Antibody Fv design against a carrier domain-containing protein

The target is a carrier domain-containing protein from Actinoplanes utahensis.

Target sequence (residues unprefixed): MGMGEAQPTEEAVLAMWAGILPHSPGPGVDFFDAGGQSLHLVQFLQQVYQRYRVDLEVTELFAEEFTARRAAAVIARAMEADAEVDDLADRLADLPEEEVMALLSDQTVEG

Starting Fv (heavy chain H:, light chain L:, each numbered sequentially): VH: QVQLVQSGAEVKKPGESVKVSCKASGYSFADHQMHWVRQAPGQGLEWMGWIYAGSGTTQYNEKFKGRVTITADKSTSTAYMELSSLRSEDTAVYYCARFRLLHAYWGQGTTVTVSS VL: DIQMTQSPSSLSASVGDRVTITCKASQNDIGLYAWYQQKPGKAPKLLISSINTLQSGVPSRFSGSGSGTDFTLTISSLQPEDFATYFCQQTYELPITFGQGTKVEIK

This is the structural model for those sequences.
């Protein structure tokens, strides 16, 4: 599941949007001004999760203009927050097997 | 594994205040939002407000502004919701929640009963 | 504020029935919507996020769809464990708002 050096840059977000939106947006263009709609947004969020392994706060992404640069910054902040938890888990290495097994066996809805 | 564990049920009289706690684990509490939602018996869900735990920044539903105070203690990874000047209409289950764009996490709920 | 109007407020159905619950947002078509299931005495359980994203462990008989201001939760073949109350939620703009709920009862 992990992509090697997946860094959330403006360029990376623009490339995702070019594959999702009906027209490639220019730099600095708001996602919705570029023709993005709710289902395009869903595709973007799914790609963010797949590529960067993060889910975002409900209000954070839309608090200001939804440009690729700002989206990249929001994603990077979420990755940093999750990395702090992951670093702690790595230092407590006796837990990874249990966490992996729980995730693989969980068939119920989990946030 | 995100977990949100809330304080126990409360019975209050009109005019009193209640403070419900929500202890978070499994993520970096200081770097994320915490939301509060309530549900009166037989009714729907009603958003009360949020706090960004690290900065203490809050935003409240106007319906509760002036009566609700949301706080966070980073050292214990615990959020608090205090509702003052209680009325019988405030009888409800109070939830803390993390609302992410793809996932959501809920506390188990805290029943607050306001009766004379 | 975005108001979420859910219909019907209740319905009676039999095991095996197809059930459709609708939710209409009071404002324009940009937004993210979720569906929750709630059983008595329990916290809401997220079924569908972001219009149509099925949560891990949720049976494939649940699906979400919609566009513009109209969103639908469908249960393709109702099971005994599906008798519950269902809520829609918008997460695009504050205040976060929920539909008033749809109680699905056994016929």

All structures, and the effects of every change, are computational predictions rather than measurements.

Step 1. Changing Q to E at position H:33 (CDR-H1) and R to Q at position H:100 (CDR-H3) outperforms the starting design in silico. H:E33 adds hydrogen bonds to T59, while H:Q100 trades a salt bridge with E57 for a hydrogen bond. The new bonds may offset placing an acid beside E57. Both changes enter the current lead.

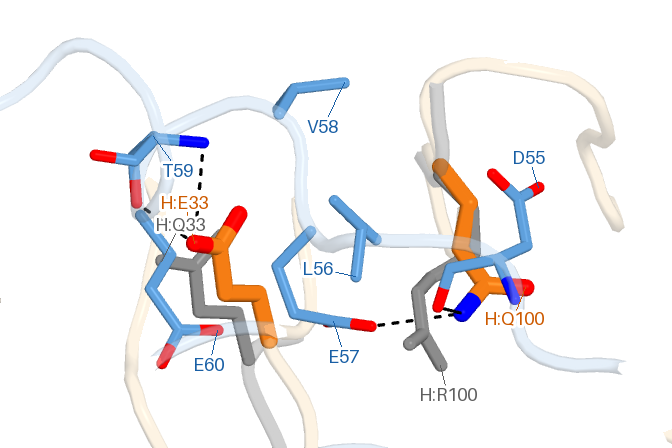
Q to E at H:33 and R to Q at H:100 beside target D55 to E60, with old side chains gray, new ones orange and target residues blue. In every panel, a dashed line is a polar contact in that particular model; the text counts only contacts that most of the models share.

Step 2. With E to G at position H:33 and I to W at position L:51 (CDR-L2), the design underperforms badly in silico. No reliable pose emerges. Glycine removes the side chain that reaches T59, and tryptophan may crowd the helix around L39; either could be responsible.

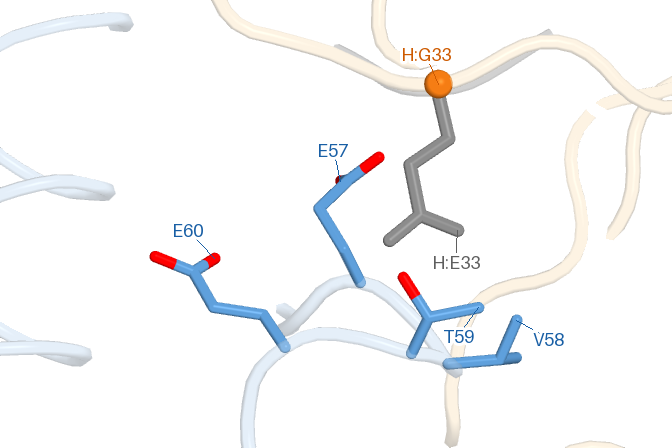
E to G at H:33, overlaid on the earlier pose, near target E57 to E60.

Step 3. A single change, Y to L at position L:92 (CDR-L3), outperforms the current lead in silico and is kept. Tyrosine only grazes F32 and F62, whereas leucine packs against F62, suggesting that a smaller hydrophobic side chain fits better. Elsewhere, H:S28 gains a hydrogen bond to E84, and H:E33 one to the E60 backbone.

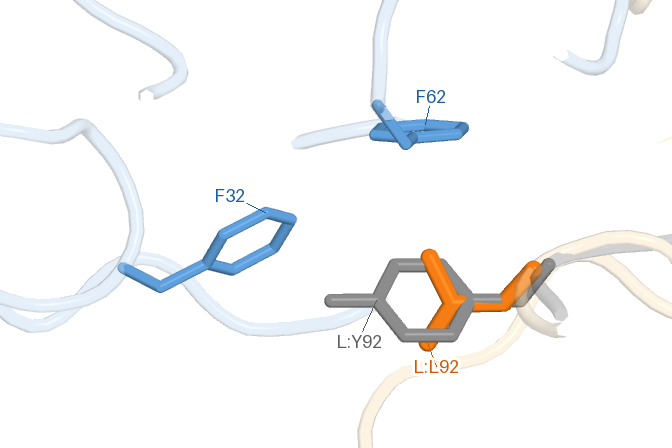
Y to L at L:92, with target F32 and F62.

Step 4. Pairing H to R at position H:103 (CDR-H3) with T to S at position L:53 (CDR-L2) underperforms in silico. Arginine forms a salt bridge with D55 but gives up packing on Y49, and serine loses the hydrogen bond to Q46. The pose shifts, and the added charge pair apparently fails to compensate.

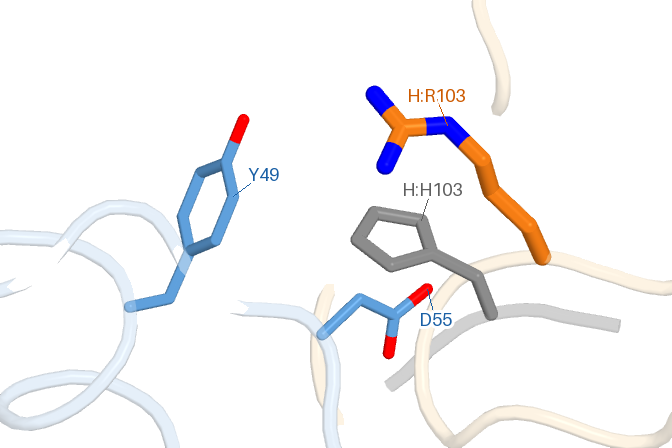
H to R at H:103, with target Y49 and D55.

Step 5. The changes are D to W at position H:31 (CDR-H1), L to H at position H:102 (CDR-H3), N to E at position L:52 and T to K at position L:53 (both CDR-L2). Together they underperform by a wide margin in silico. Tryptophan spreads over R77, E80 and A81, but H:102 leaves L45 and neither new light-chain charge finds a steady partner. The binder shifts and sheds contacts with T59, which may outweigh the added packing.

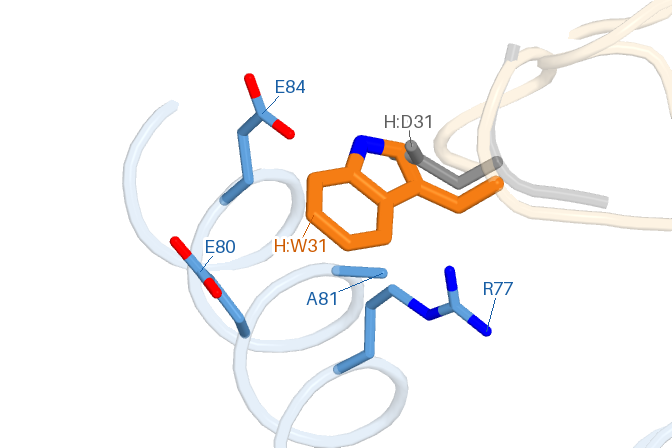
D to W at H:31, with target R77, E80, A81 and E84.

Step 6. Combining D to E at position H:31 with G to L at position L:31 (CDR-L1) roughly ties in silico, so the current lead stands. The longer acid forms a salt bridge with R77 but stays near the like-charged E84. Leucine merely retains glycine's backbone bond to S38, and L:L32 loses F62. Gains and losses may cancel.

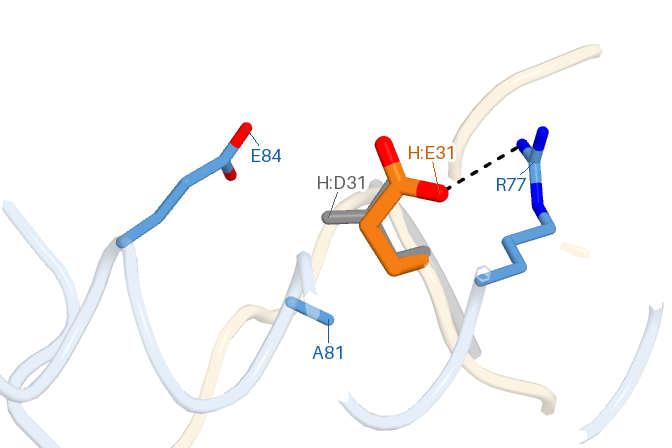
D to E at H:31, with target R77, A81 and E84.

Step 7. A variant with H to R at position H:32 (CDR-H1), W to Q at position H:50 (CDR-H2) and S to F at position L:50 (CDR-L2) heavily underperforms in silico. Arginine pairs with D82 but drops the hydrogen bond to E57, while phenylalanine adds packing on L45. The pose moves, and both H:50 and H:E33 loosen their hold on T59, a plausible cost.

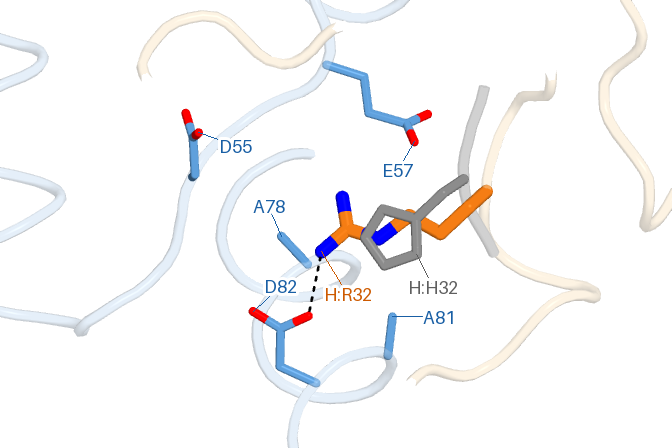
H to R at H:32, with target D55, E57, A78, A81 and D82.

Step 8. Changing H to Y at position H:32, Y to K at position H:52 (CDR-H2) and L to S at position H:101 (CDR-H3) outperforms in silico. Tyrosine packs on E57 and A81 and hydrogen-bonds to D82. Lysine exchanges a bond to R77 for a salt bridge with E60. Serine surrenders much hydrophobic packing but keeps the backbone bonds to D55 and L56 and adds a side-chain bond to D55. Hydrogen-bond donors seem to suit this acidic surface, though no change is isolated. All three join the current lead.

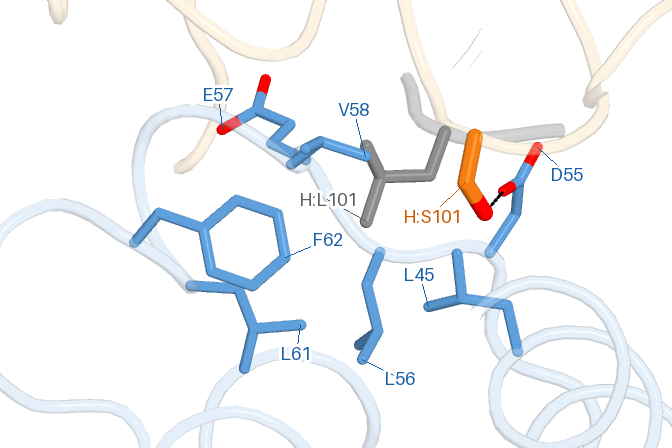
L to S at H:101, with target L45, D55 to V58, L61 and F62.

Step 9. This step makes I to R at position L:30 and L to N at position L:32 (both CDR-L1), I to K at position L:51 and T to L at position L:53. In silico, it underperforms severely. Arginine still touches F32, but asparagine abandons L41 and L45, lysine trades helix packing for a bond to S38, and leucine cannot hydrogen-bond to Q46. Polar groups probably cover this hydrophobic face poorly.

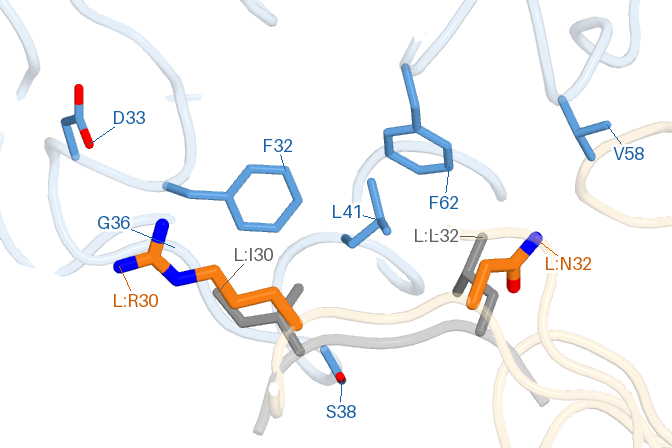
I to R at L:30 and L to N at L:32, with target F32, S38, L41, V58 and F62.

Step 10. On its own, L to H at position H:102 underperforms greatly in silico. Histidine retains Y49 and D55, reaches L45 and adds hydrogen bonds to Q46 and D55, while L:L94 loses T59. The contacts do not explain so large a drop. The same change may have contributed in step 5.

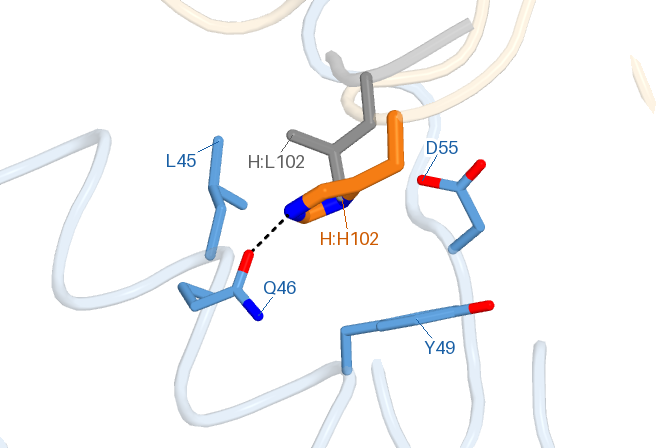
L to H at H:102, with target L45, Q46, Y49 and D55.

Step 11. CDR-H1 receives G to I at position H:26, Y to N at position H:32 and E to N at position H:33, and the result sharply underperforms in silico. Isoleucine reaches the target's L92 and L104, but H:N32 has no steady contact and H:N33 no longer bonds to T59. Packing on A81 and the H:K52 salt bridge with E60 also disappear, suggesting that the shorter side chains anchor the loop poorly.

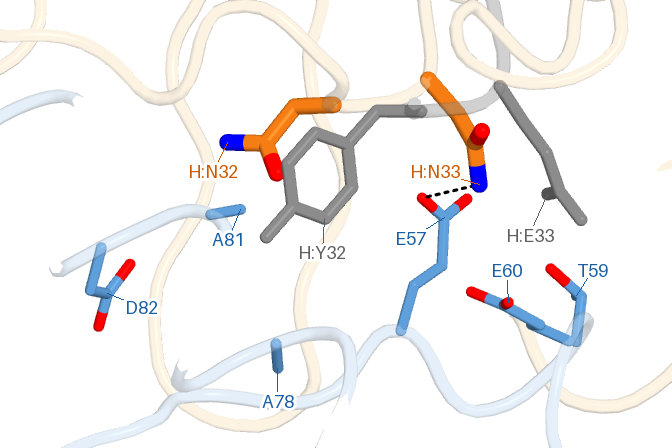
Y to N at H:32 and E to N at H:33, with target E57, T59, A81 and D82.

Step 12. Changing L to V at position L:94 (CDR-L3) performs on a par with the current lead in silico and is not adopted. Valine only brushes T59, where leucine packs, so this contact appears to matter little.

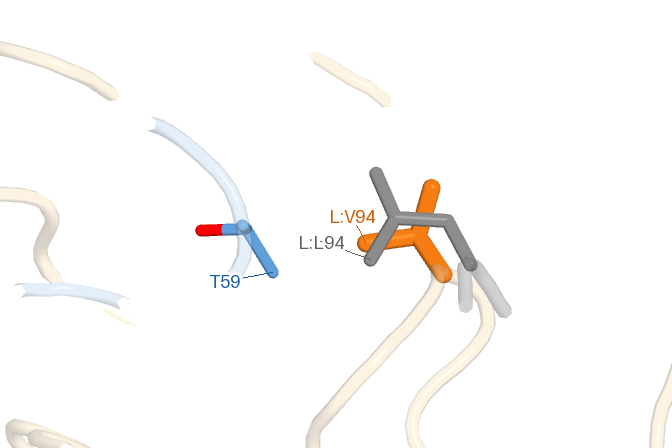
L to V at L:94, with target T59.

Step 13. With E to K at position H:33, L to N at position H:102 and L to Y at position L:32, the design underperforms drastically in silico. The prediction settles on no dependable pose. Lysine might be expected to complement E57, but the set disturbs residues touching T59, Y49 and the L41/L45 patch at once, so the cause is unresolved.

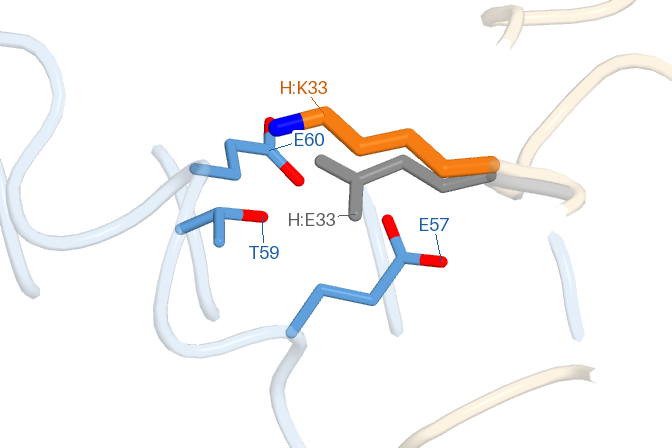
E to K at H:33, overlaid on the earlier pose, with target E57, T59 and E60.

Step 14. The lone change S to D at position H:28 (CDR-H1) underperforms by a large margin in silico. Serine rests against A81, whereas aspartate makes no steady contact. Repulsion from the acidic helix carrying D82 and E84 is a likely reason.

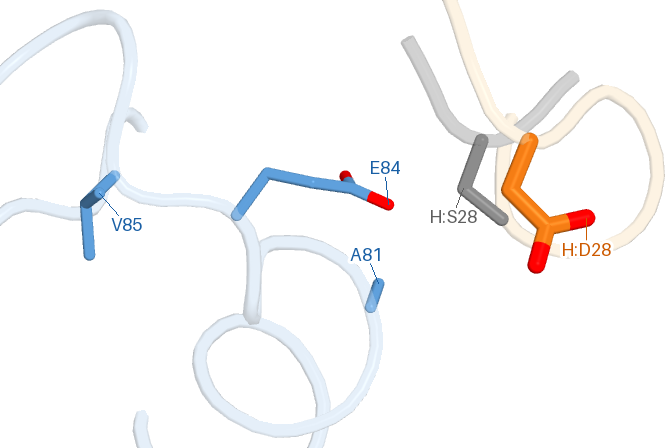
S to D at H:28, with target A81, E84 and V85.

Step 15. Combining E to L at position H:33, S to L at position H:101 and L to Y at position L:92 strongly underperforms in silico. H:L33 packs on E57 and T59 without hydrogen-bonding to them, H:L101 trades the side-chain bond to D55 for packing, and L:Y92 leaves F62 for F32 and S38. The last two restore residues from earlier leads; the loss fits steps 3 and 8 without singling out a cause.

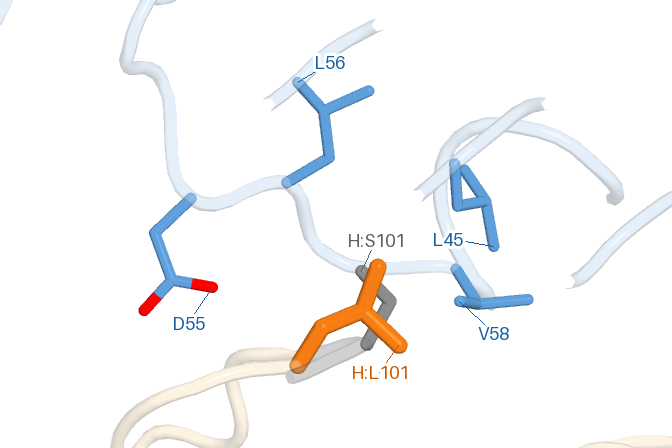
S to L at H:101, with target L45, D55, L56 and V58.

Step 16. The changes are D to S at position L:29, I to W at position L:30 and G to S at position L:31 (all CDR-L1), plus T to A at position L:53. This variant underperforms in silico. Tryptophan extends to G36 and Q37 and makes a backbone bond to S38, while L:31 loses its own. Alanine drops Q46 and L:I51 leaves L39, losses that the broader tryptophan contact seemingly does not repay.

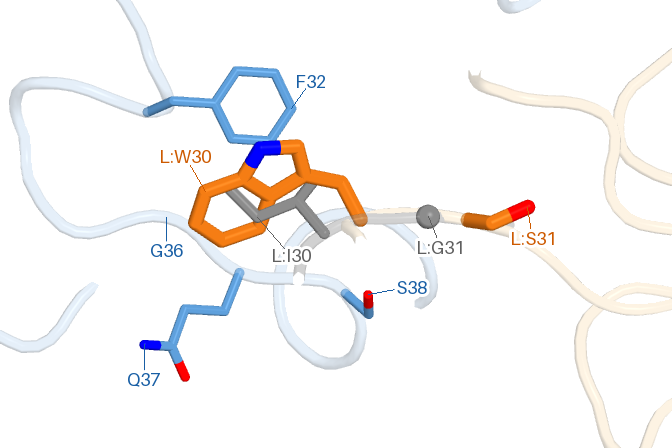
I to W at L:30 and G to S at L:31, with target F32 and G36 to S38.

Step 17. Changing L to I at position H:102, H to S at position H:103, I to V at position L:51 and I to Y at position L:96 (CDR-L3) outperforms in silico, and all four are kept. Isoleucine preserves packing on Y49 and D55; serine lets go of Y49 but keeps the bonds to D55. Valine sits farther along the helix, at L45 and Q46, its backbone bonding to Q46 as L:T53 releases it. Tyrosine only skims T59, and L:D29 gains contacts with Q37 and S38. Smaller side chains may let the loops settle better, but the credit is shared.

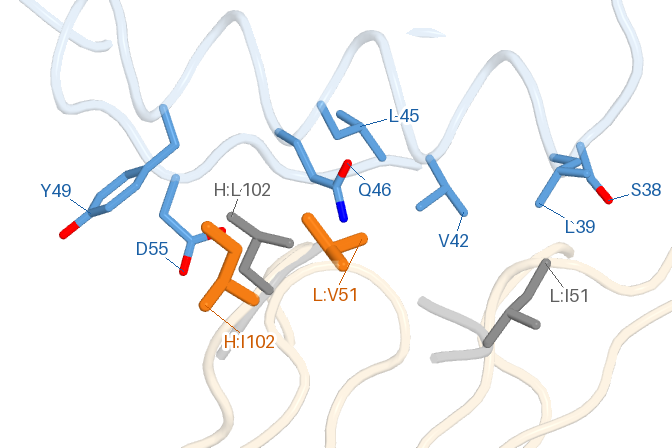
L to I at H:102 and I to V at L:51, with target S38, V42, L45, Q46, Y49 and D55.

The best design combines steps 1, 3, 8 and 17. It far outperforms the start in silico, with a confidently predicted interface.

Final Fv: VH: QVQLVQSGAEVKKPGESVKVSCKASGYSFADYEMHWVRQAPGQGLEWMGWIKAGSGTTQYNEKFKGRVTITADKSTSTAYMELSSLRSEDTAVYYCARFQSISAYWGQGTTVTVSS VL: DIQMTQSPSSLSASVGDRVTITCKASQNDIGLYAWYQQKPGKAPKLLISSVNTLQSGVPSRFSGSGSGTDFTLTISSLQPEDFATYFCQQTLELPYTFGQGTKVEIK

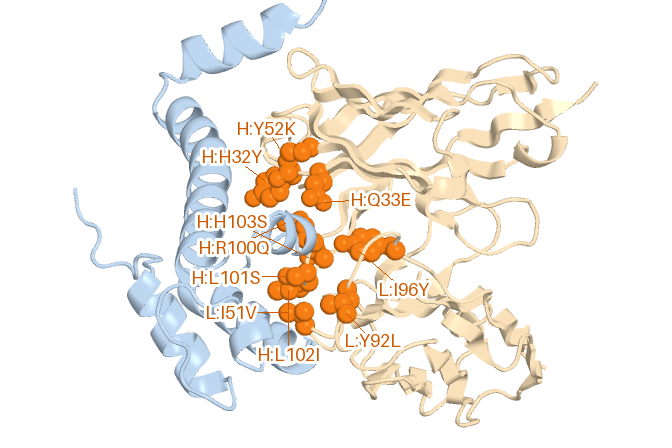
The final complex, with the target pale blue, the binder pale orange and side chains that differ from the start as orange spheres.

The predictions favor a binder centered on the target's D55 to E60 stretch. CDR-H3 holds D55 and L56 largely through backbone hydrogen bonds, supported by glutamine at H:100 and serines at H:101 and H:103, with an aliphatic H:102 against Y49. Glutamate at H:33 bonds to T59, and lysine at H:52 pairs with E57 and E60. Tyrosine at H:32 links E57 to A81 and D82, while an acid at H:31 meets R77. For the light chain, they favor compact hydrophobic side chains: L:L32 on L41, V42, L45 and V58, L:V51 on L45 and Q46, and L:L92 on F62. CDR-L1 adds hydrogen bonds to S38.

The clearest things to avoid, each tested alone, are aspartate at H:28, histidine at H:102 and tyrosine in place of leucine at L:92. Replacing H:E33 or L:L32, or putting a bulky or charged residue at L:51, is also disfavored, though only in combination with other changes. An extra salt bridge or a larger contact patch does not reliably improve the prediction, especially when the pose shifts.